# Nanobody substitutions against a Hyphomonas DUF1579 protein

The target is a DUF1579 domain-containing protein from Hyphomonas.

Target sequence: MITRLLGTYTGTGTWFEDSGRTCRYVISQTITRTPDGFRFAFHHTFENDDPEVDAVFDMVWSTGPLFLLKAGGTELGRGYVLDGFCHYTVELPGNLVEVSCLKTETGLKVWGSASRNKAGHAIAWTETLTG

Starting nanobody, numbered sequentially along the chain: QVQLVESGGGLVQAGGSLRLSCAASGFILFLGTSAWYRQAPGKEREWVAAITAVGKKIKYADSVKGRFTISRDNAKNTVYLQMNSLKPEDTAVYYCYVFLFGHYWGQGTQVTVSA

Folding the sequences together gives this model.
């Protein structure tokens, strides 16, 4: 059930790059119900004035707790929601992304990673959100 | 295979203009933040202009504000950088950049501004 995850969240996160570099960022995120699933929308502002990022993913229910992940109408991945926990993958050319999101008493805890298959590079992040 | 290909660089006199293009293949540009970076010889690569995927928020580095314009044509899967009132200090290799759960870089195009 997605209901426990729905909401508007703000918080912070940190990217950890395989080069050893780290970057902190401020997060605005919403999780909203749609007619056939739910939508993740987020916006990141980096501490060092790097360019802002945003994204919207539409998750479309398939079977039971399972969903397909779409961006701009294109299916890019899949995932599942089990009471207060969401996990999904995104397959991009040369890049495999995995994200976990857990409802906490005060908001969300998010963990994720992205790797570039050919070079073996990896980027991981953690985020703590209130909402 | 993701590929970002820049074009439009070259030699121009100070005060002149150039338009850079970056065509993407292997993914859809408007799913991520697009930006232009530049790197002068012996200098660190620096961000100059960016446009976000969803909100289409545009931001410029102070050194180019009012002179450079970033734009994106989603139908052509292409991002542009219009550079006006060019100065010798704008001389650099310009790189197209997209962030979508990771860093995607073009190979760069040389811009040289002569006095």

Every structure and binding change here is computed by a model, and none is measured.

## Trial 1: V54R+G55K

Problem: In the binder's CDR2, V54 packs against target D54, A55 and V56, and both V54 and G55 hydrogen-bond to target D54 through their backbones. What does V54R+G55K do?

Solution: Predicted affinity is lower. Both backbone bonds survive and K55 rests against target D54, but R54 packs only on target V56. Losing valine's close fit may contribute, though the substitutions are not separated here.

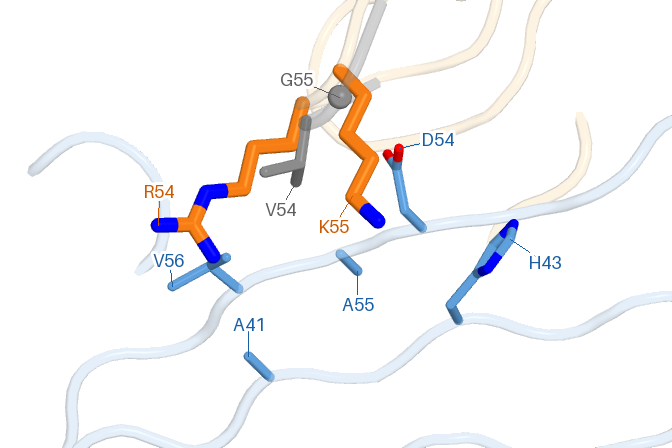
V54R+G55K near target D54, A55 and V56, with old side chains gray, new ones orange and target residues blue. Here and below, any dashes link polar atoms that lie close in one sampled model; the description keeps to bonds found in a majority of the models.

## Trial 2: F30R+T33N

Problem: In CDR1, F30 grazes target G72, and T33 hydrogen-bonds to the backbone of target E52. How does F30R+T33N fare?

Solution: It comes out ahead in the prediction and becomes the parent. R30 hydrogen-bonds to target T74, while N33 packs on target V53 and bonds to the backbone of target D54. Either new polar contact could account for the gain.

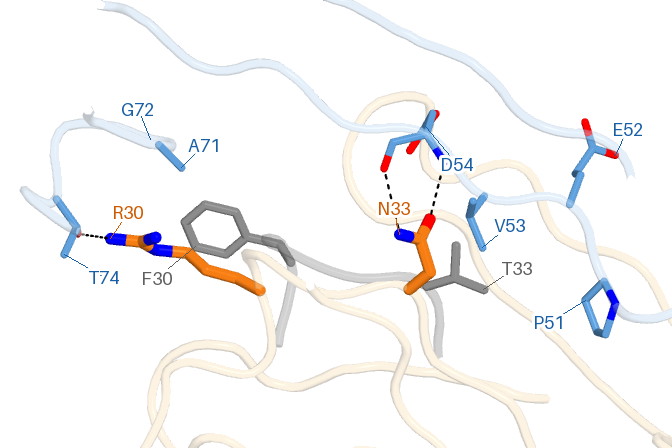
F30R+T33N beside target E52, V53, D54, G72 and T74.

## Trial 3: T52Q

Problem: Binder T52 packs on target E52 and hydrogen-bonds to target D54. What follows from T52Q?

Solution: The variant scores below the parent. Q52 bonds to the backbone of both residues, but binder A53 and V54 lose their backbone bonds to target D54. The longer side chain probably displaces the loop.

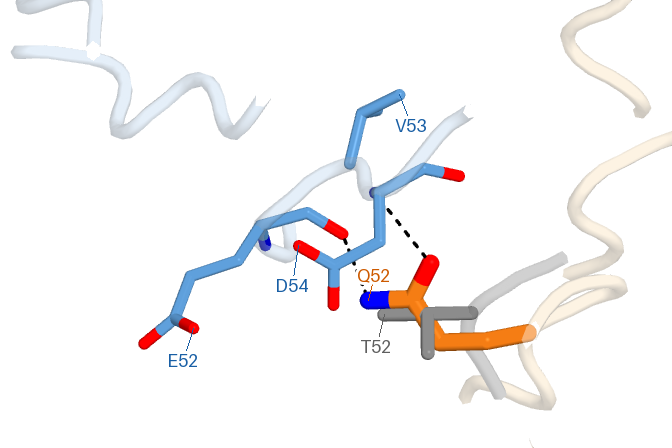
T52Q with target E52, V53 and D54.

## Trial 4: K57V

Problem: K57 in CDR2 lies against target E52 and forms a salt bridge with it. What is the effect of K57V?

Solution: It is predicted to destabilize the complex greatly. V57 only brushes target D54, the bridge is gone, and binder T52 stops packing on target E52. These losses may matter, but one variant cannot show that the charge is essential.

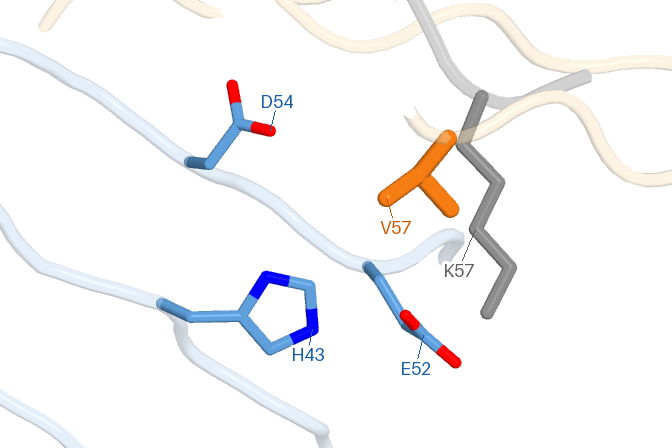
K57V near target H43, E52 and D54.

## Trial 5: F99V

Problem: F99 in CDR3 packs on target V53. How does the complex respond to F99V?

Solution: Predicted affinity is far lower, and the model cannot place the binder reliably. Valine may be too small to fill the ring's space.

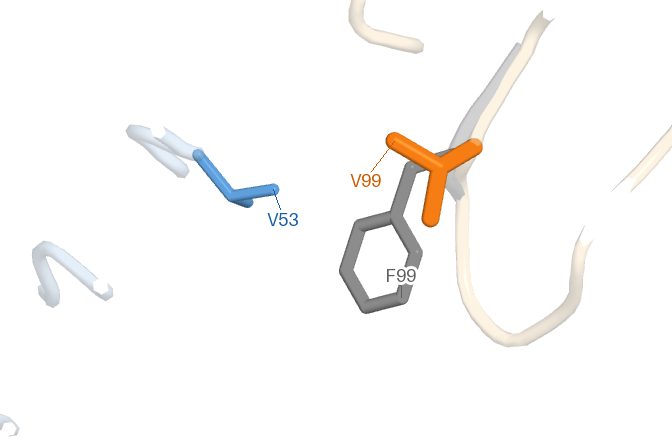
F99V beside target V53.

## Trial 6: G55K

Problem: Binder G55 hydrogen-bonds to target D54 through its backbone. What does G55K do alone?

Solution: It scores above the parent and is carried forward. The backbone bond persists and no new contact appears, so lysine may simply complement the acidic surface nearby. This points toward V54R as the liability in trial 1, although the parent differed.

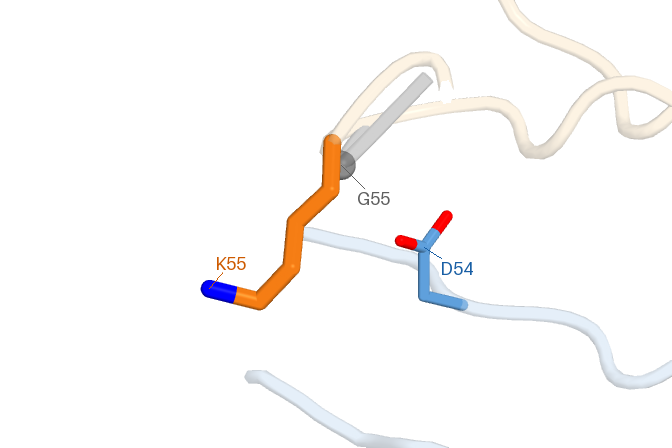
G55K beside target D54.

## Trial 7: K57T

Problem: Binder K57 still packs against target E52 and pairs with its charge. How does K57T compare?

Solution: The prediction is about level, and the parent stays. T57 hardly reaches target E52, so the salt bridge is evidently dispensable. New packing by binder F27 and F101 on target L92 may compensate, but the contacts do not clearly explain why threonine and valine differ so much.

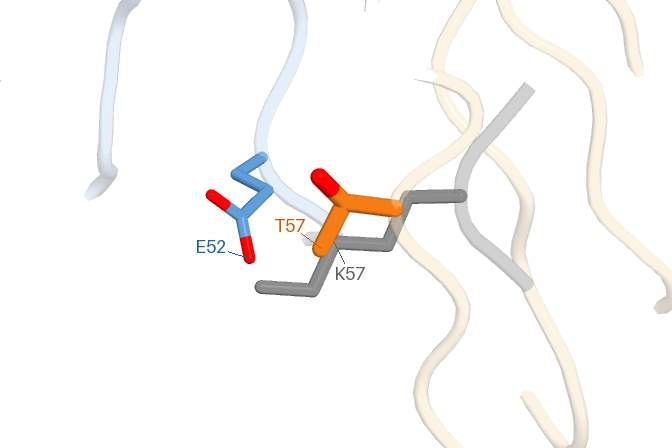
K57T beside target E52.

## Trial 8: L31Y

Problem: L31 in CDR1 packs on target A71 and L76. What comes of L31Y?

Solution: Predicted affinity is essentially unchanged, so L31 remains. Y31 packs on target A71, G72 and T74 and bonds to the G72 backbone, perhaps just offsetting the lost contact with target L76.

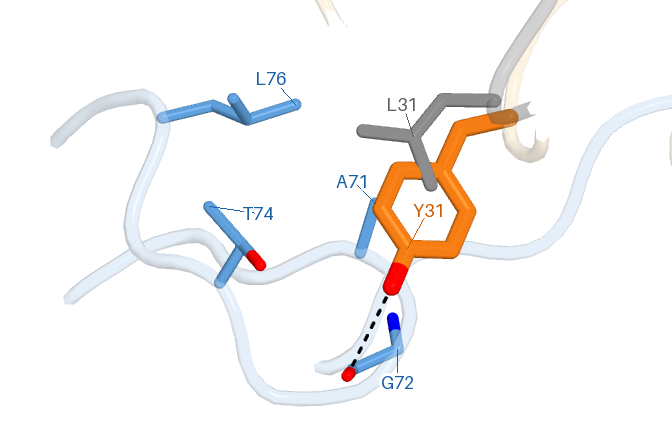
L31Y among target A71, G72, T74 and L76.

## Trial 9: R30Y+K57R

Problem: Binder R30 now hydrogen-bonds to the backbone of target G72, and K57 bridges to target E52. Where does R30Y+K57R land?

Solution: It comes out far behind in the prediction. Y30 finds no lasting contact, while R57 keeps the bridge and adds a bond to target H43. Losing R30 is a plausible cause, but neither substitution is tested alone.

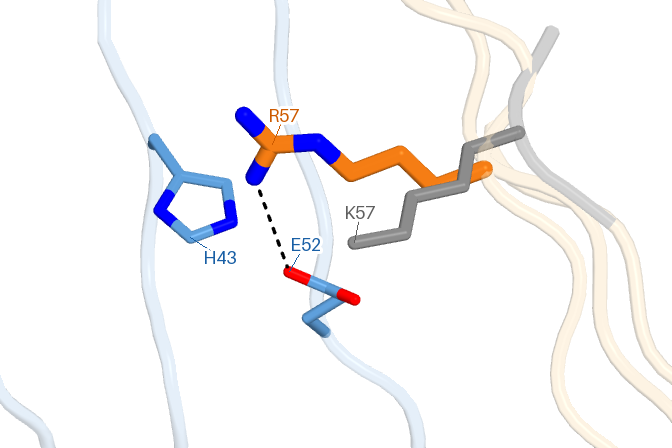
K57R with target H43 and E52.

## Trial 10: A35P+K59S

Problem: Binder A35 lightly touches target P51, and K59 forms a salt bridge with target E52. What does A35P+K59S change?

Solution: The pair scores far below the parent. P35 packs on target P51, but S59 has no steady partner. The lost bridge could be responsible, as could proline distorting the binder's backbone.

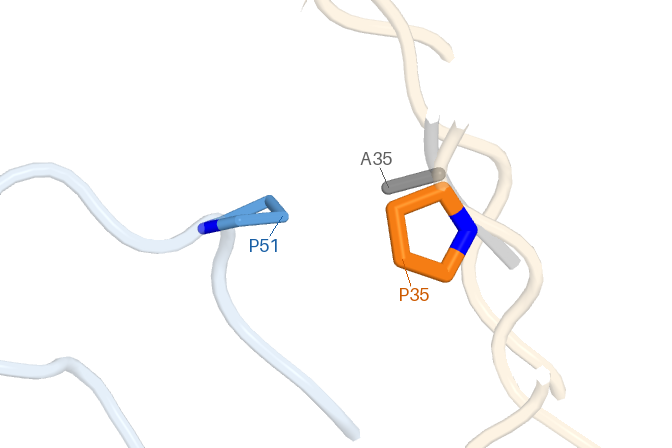
A35P beside target P51.

## Trial 11: A50K

Problem: A50 in CDR2 packs on target P51. What happens with A50K?

Solution: Predicted affinity is much lower, with no dependable binding arrangement. Despite the acidic residues nearby, there is probably too little room for lysine.

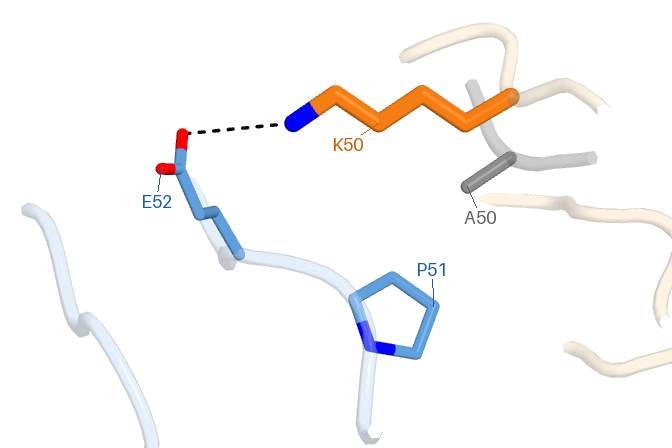
A50K near target P51 and E52.

## Trial 12: L100Y

Problem: L100 in CDR3 only skims target L92. How does L100Y fare?

Solution: It roughly ties with the parent in the prediction and is not kept. Y100 packs on target L92, but binder L31 loses target L76, which may cancel any benefit.

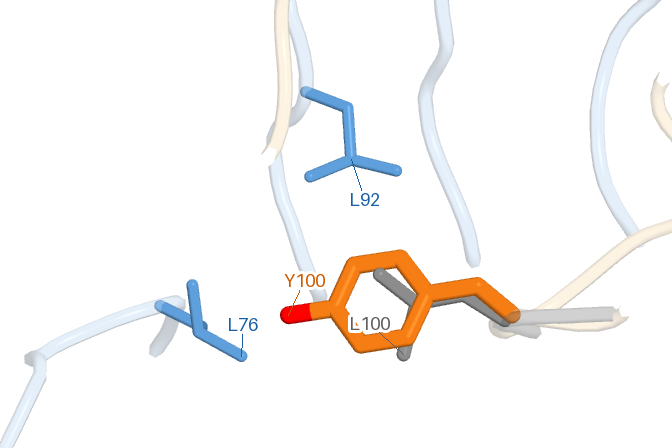
L100Y near target L76 and L92.

## Trial 13: L100F

Problem: Binder L100 again starts with a glancing contact to target L92. What about L100F?

Solution: It is predicted to stabilize the complex and becomes the parent. F100 packs on target F57, L76 and L92, although binder L31 again loses target L76. This hydrophobic patch seems to suit a ring that reaches beyond leucine and lacks tyrosine's polar hydroxyl.

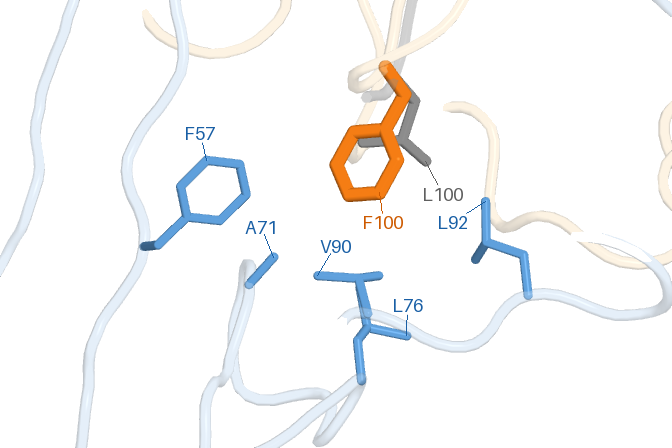
L100F among target F57, L76 and L92.

## Trial 14: A50I+V54A

Problem: Binder A50 sits against target P51, and V54 against target D54, A55 and V56. What does A50I+V54A do?

Solution: The pair falls far behind in the prediction. I50 still meets target P51, while A54 keeps only its backbone bond to target D54. Crowding at binder position 50 and lost packing at 54 both fit earlier trials, and either could be responsible.

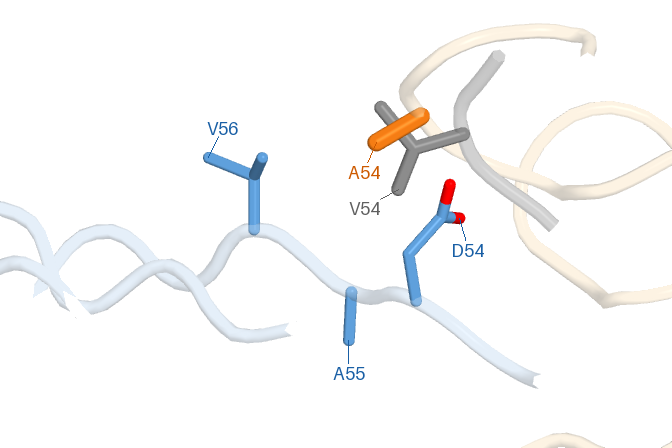
V54A beside target D54, A55 and V56.

## Trial 15: F100N

Problem: Binder F100 contacts target F57, L76 and L92. What is the effect of F100N?

Solution: Predicted affinity is far lower. N100 scarcely touches target L92, and binder F101 loses target Y88 and V99. A small polar side chain likely leaves the hydrophobic patch unfilled.

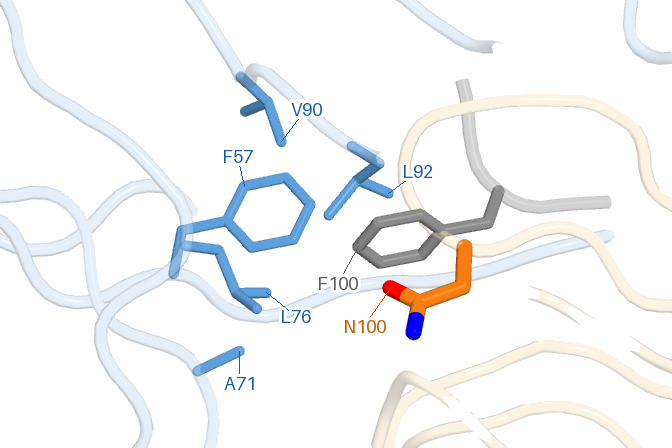
F100N among target F57, L76 and L92.

## Trial 16: F101N

Problem: F101 in CDR3 packs on target F57, Y88, V90, V97, V99 and W125. How does F101N compare?

Solution: It scores about the same as the parent, which is retained. N101 keeps only target F57 and V97, while binder F100 gains target A71. The contacts do not explain why losing so much packing costs so little.

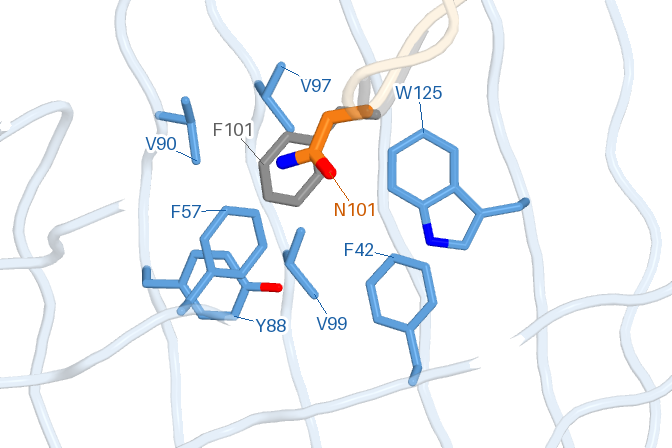
F101N among target F57, Y88, V90, V97, V99 and W125.

## Trial 17: T52F+F100I

Problem: Binder T52 packs on target E52 and bonds to target D54, while F100 covers target F57, L76 and L92. What follows from T52F+F100I?

Solution: It scores far below the parent, and the model settles on no reliable complex. Bulk at binder position 52 or loss of the ring at 100 could each disturb the fit.

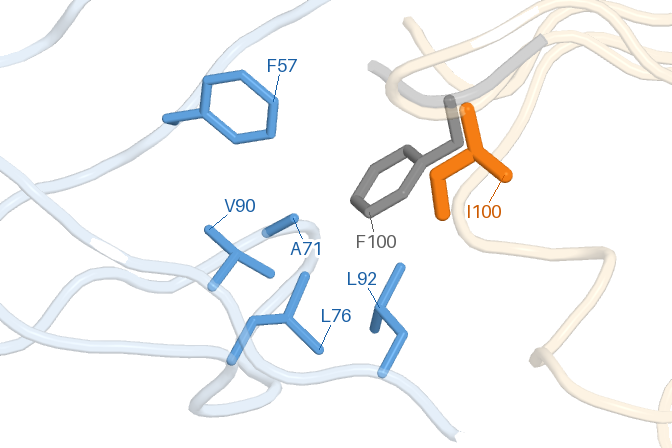
F100I among target F57, L76 and L92.

## The final design: F30R+T33N+G55K+L100F

The best design comes from trial 13. Its predicted affinity is far higher than the starting nanobody's, and its interface is modelled with confidence.

Final sequence: QVQLVESGGGLVQAGGSLRLSCAASGFILRLGNSAWYRQAPGKEREWVAAITAVKKKIKYADSVKGRFTISRDNAKNTVYLQMNSLKPEDTAVYYCYVFFFGHYWGQGTQVTVSA

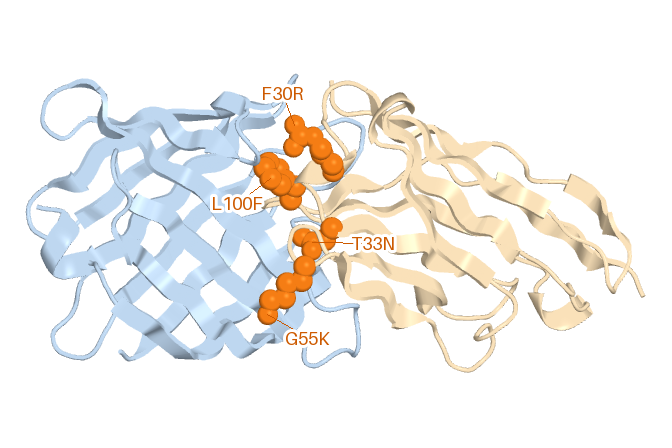
The final complex, with the target pale blue, the binder pale orange and side chains that differ from the start as orange spheres.

## What this target wants

Along target P51 to V56, the predictions favor a close-fitting CDR2 whose backbone bonds to target D54. That means small A50, short polar T52, valine at 54 and lysine at 55. Binder K57 and K59 pair with target E52, though threonine is tolerated at 57. In CDR1, R30 and N33 are favored as a pair, and position 31 accepts leucine or tyrosine.

In CDR3, the predictions favor phenylalanine at 99, against target F46 and V53, and at 100, against target F57, L76 and L92. Binder F101 packs widely yet tolerates asparagine, so extensive contact need not mean importance.

The predictions disfavor larger side chains at binder positions 50 and 52, valine at 57 or 99, and asparagine at 100. Replacing V54, R30, A35 or K59 also calls for caution, although those losses appear only in paired substitutions.